The target, an HTH hxlR-type domain-containing protein: MTIYEKGPVCPVATTVNLIGSKWKLLILRELLTKTMRFKELERNIEGISQKMLTQDLRKLEQDGIVIRTVYAEVPPRVEYSLSELGETLRPIIHELRSWGLDYLELEKTQNVPNSK

The starting binder: SPVLQKFYALPESAQQFQIYHQDFLQEFYRRLLEEKGLSPEEAAETLYEAFMAGFELAQSKGEMFLSDEEMDELLQEFFNQ

Computed backbone of the complex, before any changes:
């Protein structure tokens, strides 16, 4: 288990560093549905701040997961989409959703305390 | 396009303002062309002036962006000039 933290590369830690925040995972969830503009992402991700969305989109772009496309129009049109690498995260996001749905069902039937 | 180059030369905060409000700005540009009959050059310059006024208004309030209502009101004022 700890060999990943001692070695030059820990694959789980690599994944966490790339997508392991609430907001990054929710951004990925949205972009898996379609190409989006900044304000669409903000509207569809309840509670995300404009600052956080800016920061996480920039990081996802820097890591090659999100593509920011600027079209030479007046005014410039800017859109966000998943790269080919980003699209490979689809099964991971699907499994996160599935696990989350199972947890919500457990909480509903067994009164598991909900975190804030 | 000289106006397009102005957009590209903006500091990051102004570019973020433009990106956030791009649907409003795009519709405003369309209305200048189609409803007011401006040339592309005139419409682009009017768009840039309205955009800068909106950005400066947000900054004067200490905000990154305007609300939808504030942006709509500002663009309507420019449209009525």
């Amino acid at each position: 288990m700890t060999i990943y933290e001692k070695g030059p590369v820990c694959p789980v830690a690599t994944t966490v560093n790339l997508i392991g925040s609430k907001w990054k995972l929710l951004i990925l969830r949205e972009l898996l549905t379609k190409t989006m503009r900044f304000k669409e992402l903000e509207r569809n991700i309840e509670g995300i701040s404009q600052k956080m969305l800016t920061q996480d989109l920039r990081k996802l772009e820097q890591d090659g997961i999100v593509i920011r496309t600027v079209y030479a129009e007046v005014p410039p049109r800017v859109e966000y989409s998943l790269s080919e690498l980003g699209e490979t995260l689809r099964p991971i996001i699907h499994e996160l959703r599935s696990w989350g749905l199972d947890y919500l069902e457990l909480e509903k039937t067994q009164n598991v305390p909900n975190s804030k | 396009s000289p106006v397009l180059q102005k957009f590209y030369a903006l500091p990051e905060s102004a570019q973020q303002f433009q990106i956030y409000h791009q649907d409003f700005l795009q519709e405003f540009y369309r209305r200048l062309l189609e409803e007011k009959g401006l040339s592309p050059e005139e419409a682009a310059e009017t768009l840039y002036e309205a955009f800068m006024a909106g950005f400066e208004l947000a900054q004067s309030k200490g905000e990154m962006f305007l609300s939808d209502e504030e942006m709509d009101e500002l663009l309507q004022e420019f449209f009525n000039q």

All structures and binding effects here were computed rather than measured, and may be mistaken.

## Design 1: F7G, L47Q

With F7G and L47Q, the complex was predicted to be far looser than with the starting binder, the first incumbent. Binder F7 had rested against target P75 and P76, and binder L47 against V74 and P75. Stripping hydrophobic cover from this target loop was a plausible cause, but the variant could not be placed reliably.

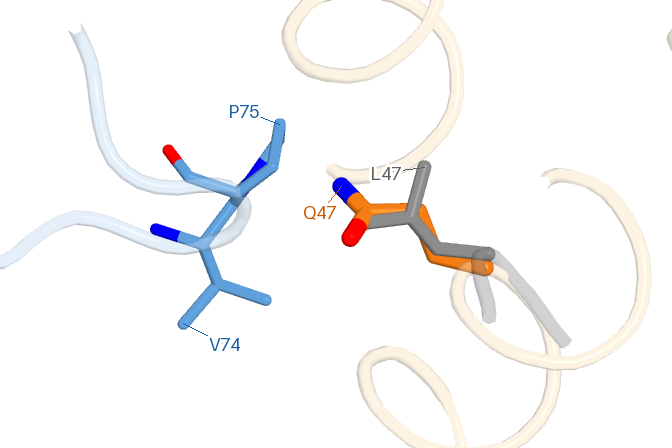
L47Q beside target V74 and P75, with the old side chain gray, the new one orange and target residues blue. These views use one predicted model apiece and draw its polar contacts as dashes; a bond that most other predictions lack is treated as absent in the text.

## Design 2: F7I, Q18K, I19V

My read on F7I, Q18K and I19V was a large predicted loss in affinity. The changes shrank the side chains covering target P75, P76 and V78, and replaced a glutamine hydrogen-bonded to the P76 backbone. No dependable complex emerged, and no single change could be blamed.

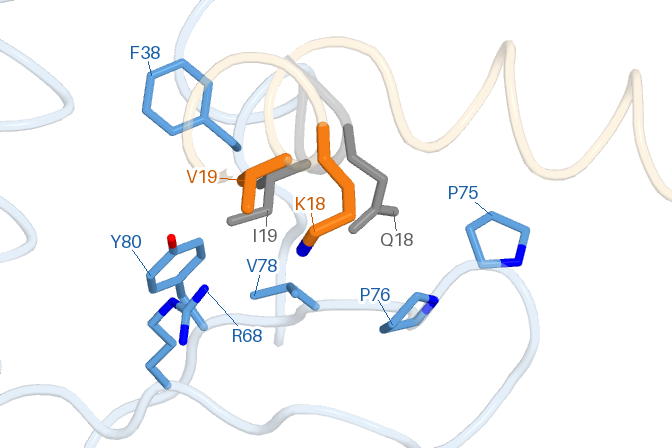
I19V and Q18K near target F38, P75, P76 and V78.

## Design 3: Y20E, Q22E, Q26K

For the Y20E, Q22E and Q26K variant, computed binding strength shrank. Binder Y20 had lain against target F38, K39, E42 and Q50, hydrogen-bonding to E42; glutamate paired with K39 but brought like charge near E42. Binder E22 formed a salt bridge to target R37 but lost V78, and binder K26 only grazed target P75. The new charge pairs apparently did not repay the lost packing and hydrogen bonds.

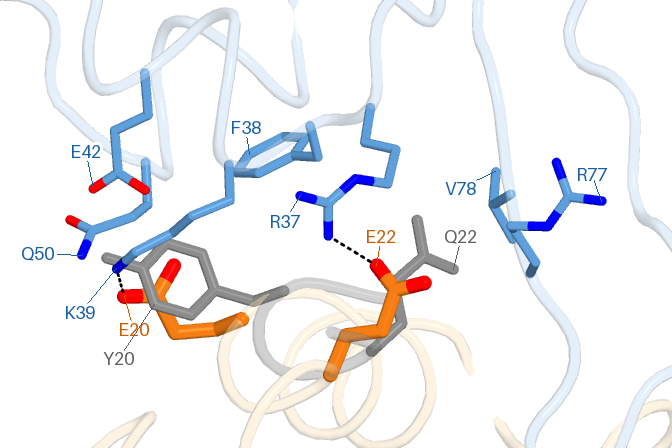
Y20E and Q22E among target R37, F38, K39, E42, Q50 and V78.

## Design 4: L4K, L47Y, D68Q

Against the target, L4K, L47Y and D68Q had essentially no predicted effect, and the incumbent stayed. Binder position 4 kept target A72 and exchanged P76 for V70, while binder Y47 still covered V74 and P75. Binder position 68 lost its salt bridge to target K39, suggesting that this pair was dispensable or offset elsewhere.

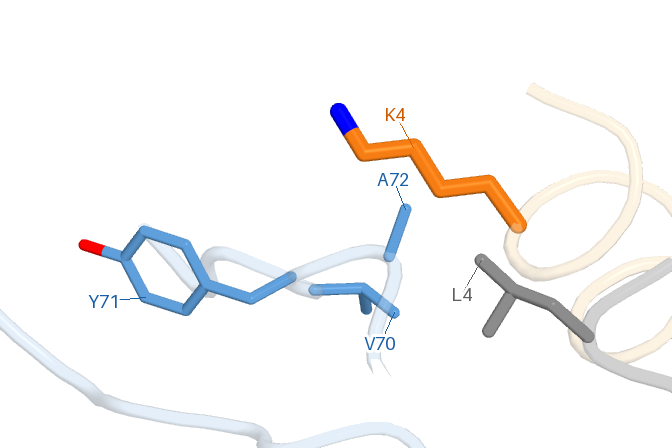
L4K near target V70, Y71 and A72, with the old binder laid onto the new pose.

## Design 5: F65I

The complex bearing F65I was predicted to be tighter, and this design became the incumbent. Both side chains met target Q50 from a binder loop, and binder Q22 lost its packing against target V78. The contacts did not explain the gain; a smaller aliphatic residue may have fitted more easily.

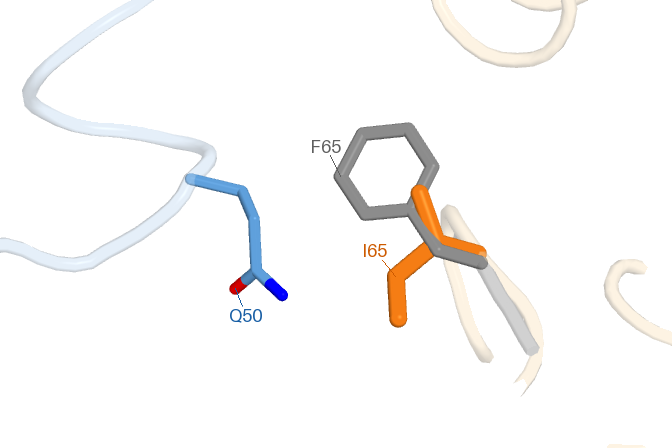
F65I beside target Q50.

## Design 6: A44V

I read A44V as a predicted loss in affinity. In binder helix 3, either residue only brushed target V74. Elsewhere, binder L25 gained target P75, while binder I19 lost F38 and Q26 lost P75, so the added bulk may have displaced helix 2.

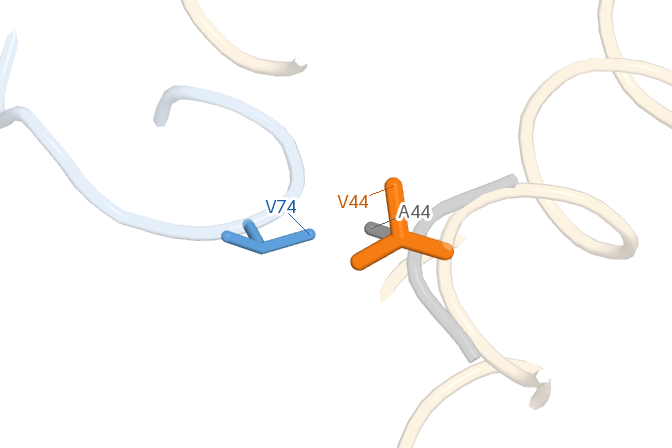
A44V beside target V74.

## Design 7: L4N, Y20H, L25I

For the L4N, Y20H and L25I variant, modelled binding strength fell sharply, leaving no trustworthy complex. Binder L4 had covered target A72 and P76, and binder Y20 had spanned F38, K39, E42 and Q50, whereas binder L25 scarcely reached P75. The first two changes were thus likelier causes, though neither was isolated.

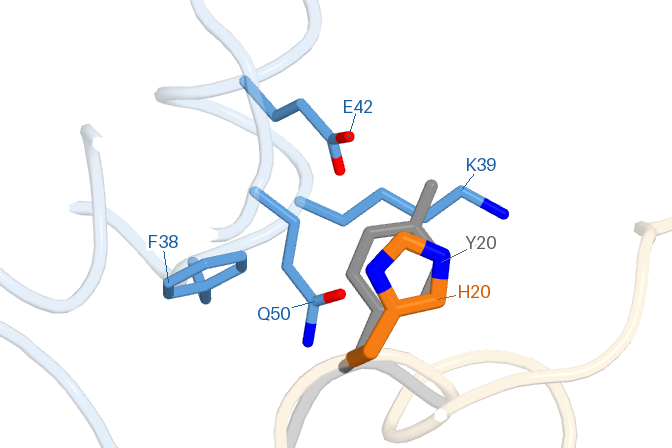
Y20H near target F38, K39, E42 and Q50.

## Design 8: Q26E, I65V

Q26E with I65V was computed to be favorable, and both were carried forward. Binder E26 stayed against target P75 and added a salt bridge to R37, despite the like charge of target E73 nearby. Binder V65 still met target Q50. The salt bridge may have helped, but so may the smaller loop residue.

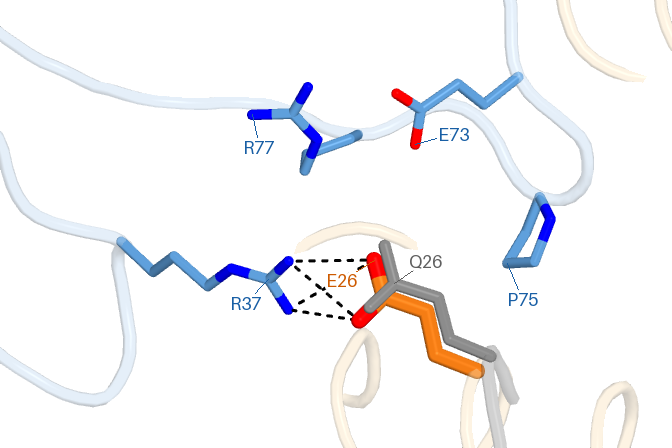
Q26E among target R37, E73, P75 and R77.

## Design 9: E12V, D23N, Y29P

The complex bearing E12V, D23N and Y29P was predicted to be far looser than the incumbent's, with no reliable arrangement. Binder E12 and D23 had formed salt bridges to target R58 and R37, and binder Y29 had covered target V74. Both charges were removed, and proline may also have disrupted helix 2.

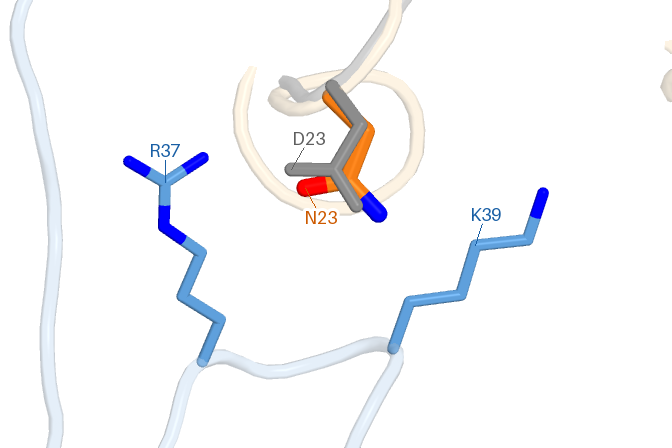
D23N near target R37 and K39, with the variant laid onto the earlier design's pose.

## Design 10: E26D

My read on E26D was a drop in predicted affinity. The shorter acid kept the salt bridge to target R37 but lost P75, while binder D23 gained a bridge to target R43. Negative charge alone seemed insufficient to reproduce glutamate's fit.

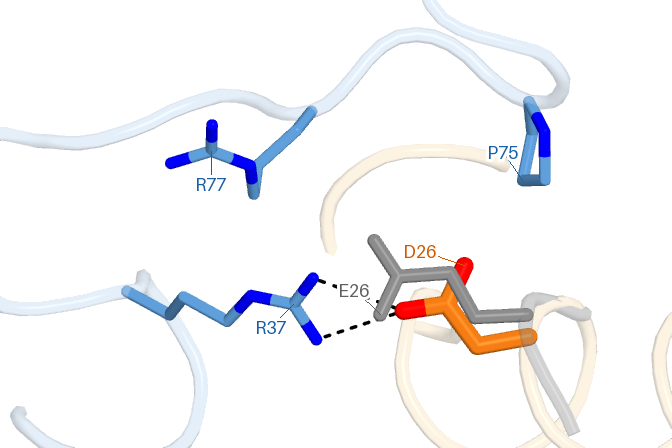
E26D beside target R37, P75 and R77.

## Design 11: Q18F, R31K, M64Q

For the Q18F, R31K and M64Q variant, predicted binding strength grew, and all three changes joined the incumbent. Binder F18 traded a backbone hydrogen bond for packing across target P75, P76 and V78, a nonpolar patch suited to an aromatic ring. Where methionine had only skimmed target Q50, binder Q64 hydrogen-bonded to it and leaned on K51. Binder position 31 made no lasting contact either way, so the other two changes more probably accounted for the gain.

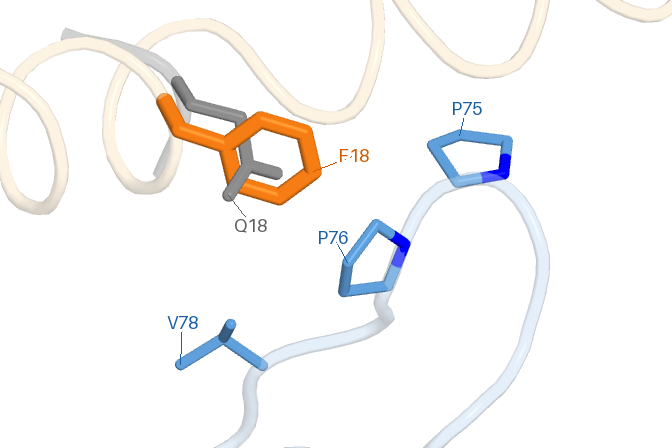
Q18F beside target P75, P76 and V78.

## Design 12: V65F

Against the target, V65F was modelled as unfavorable. Phenylalanine still met target Q50, whose hydrogen bond passed from binder Q64 to Y20. Since phenylalanine had also trailed isoleucine before Q64 was present, excess bulk seemed the more general explanation.

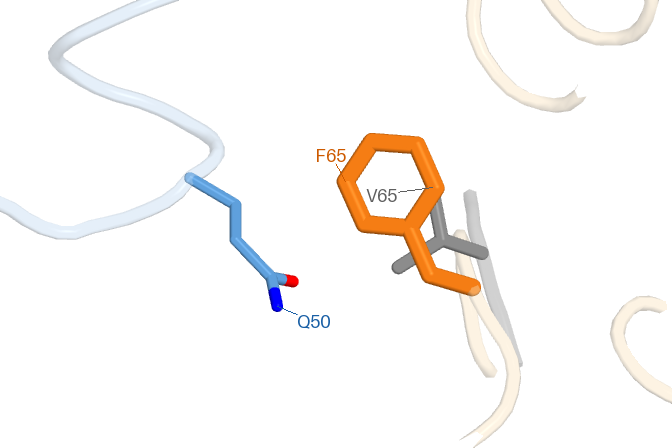
V65F beside target Q50.

## Design 13: D23K

With D23K, the complex was expected to be looser than the incumbent's. The salt bridge to target R37 gave way to a glancing contact, and binder F18 lost target V78. Replacing the arginine's acidic partner with another positive charge was the likely cost.

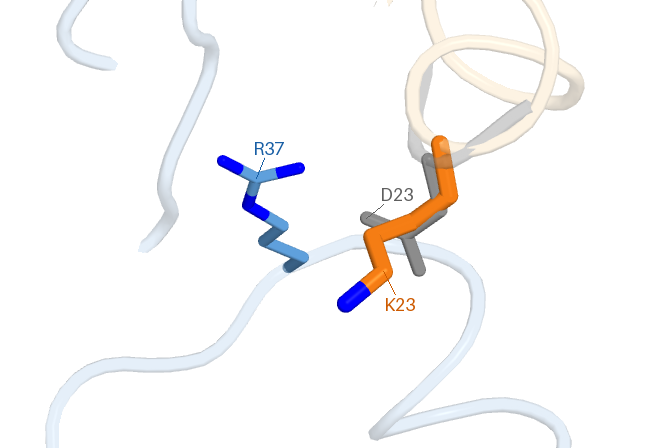
D23K beside target R37.

## Design 14: I19L

I read I19L as a loss in computed affinity. Leucine met target F38 and V78 just as isoleucine had, but helix 1 contacts rearranged: binder V3 left target A72 and P76, while binder L4 and Y8 picked up P76. Different branching may have altered the binder's seating, though the contacts gave no clear cause.

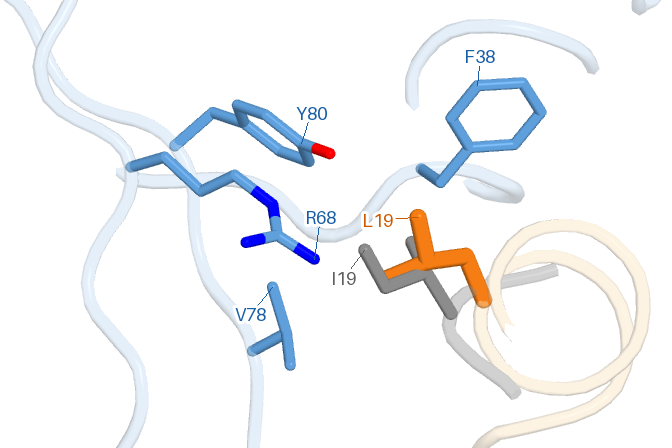
I19L among target F38, R68, V78 and Y80.

## Design 15: F24L, E26K

For the F24L and E26K variant, predicted binding strength held about level, and neither change was kept. Binder position 24 gave up a faint contact with target K39. Binder K26 lost both the R37 salt bridge and P75, and sat near the target's positive R77. The contacts did not explain this tolerance, which cautioned against blaming the E26D result on losing P75 alone.

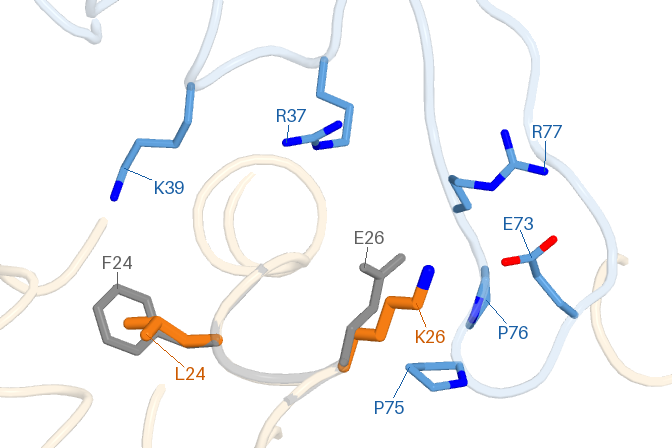
E26K and F24L near target R37, K39, E73, P75 and R77.

## Design 16: F7K

F7K was predicted to be strongly unfavorable. The ring had lain against target V70 and P76, whereas lysine found no stable partner, and binder V3 and L4 both lost target A72. This lone change suggested that F7 anchored helix 1 on a nonpolar surface, consistent with the earlier designs containing F7G and F7I.

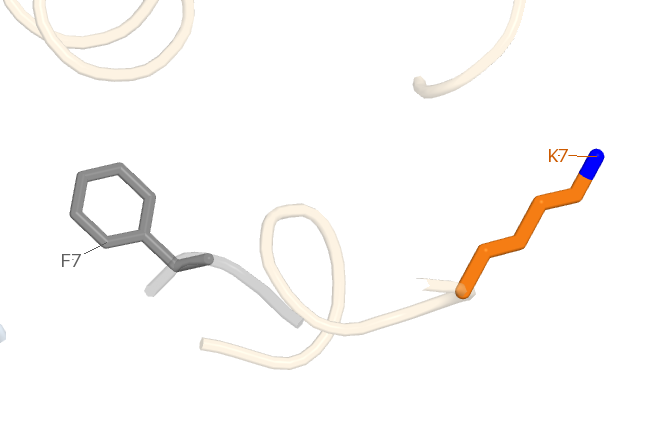
F7K, with the old binder laid onto the new pose.

## Design 17: Q15H

The complex bearing Q15H was computed to be looser than the incumbent's. Glutamine had only brushed target R68, and histidine held no contact. Binder V3 left the target, while binder L4 shifted from target V70 toward E73, V74 and P76, so the cost may have been indirect.

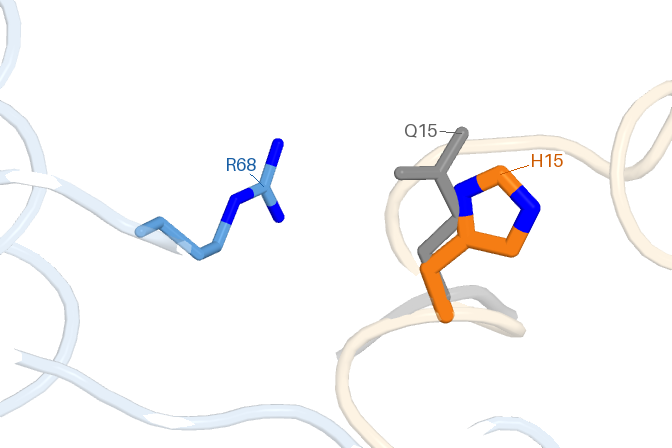
Q15H beside target R68.

## What the predictions favored

Design 11 was the best overall. It carried Q18F, Q26E, R31K, M64Q and F65V, and was predicted to bind far better than the start, with a confidently modelled interface.

Its sequence: SPVLQKFYALPESAQQFFIYHQDFLEEFYRKLLEEKGLSPEEAAETLYEAFMAGFELAQSKGEQVLSDEEMDELLQEFFNQ

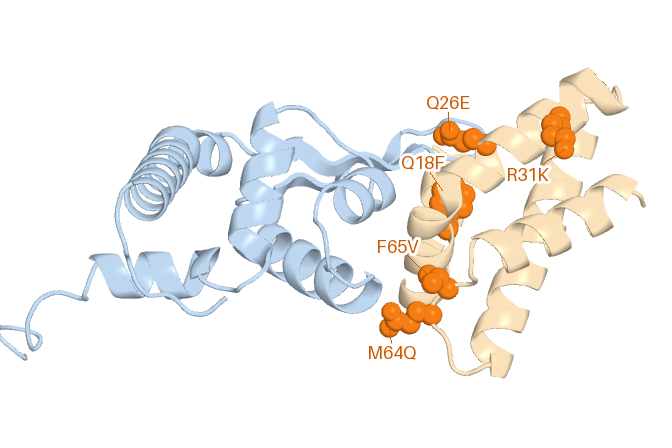
The final complex, with the target pale blue, the binder pale orange and side chains differing from the start as orange spheres.

The predictions favored hydrophobic cover over target V70, A72, V74, P75, P76 and V78. Phenylalanine at binder position 7 had the strongest support, and isoleucine beat leucine at 19. Binder F18 belonged to a successful group of changes, and V3, L4, Y8, Y29 and L47 completed the cover.

On the target's polar side, they favored an acid at binder position 23 facing R37, and a compact branched residue at 65 beside Q50. Binder Y20, Q22 and Q64 supplied hydrogen bonds to target E42, the V78 backbone and Q50 respectively, though none was tested alone. At binder position 26, glutamate beat aspartate, but lysine was tolerated alongside F24L.

The binder changes to avoid were lysine at 7 or 23, phenylalanine at 65, valine at 44, histidine at 15 and, less certainly, proline in helix 2 or trading packed side chains for extra salt bridges.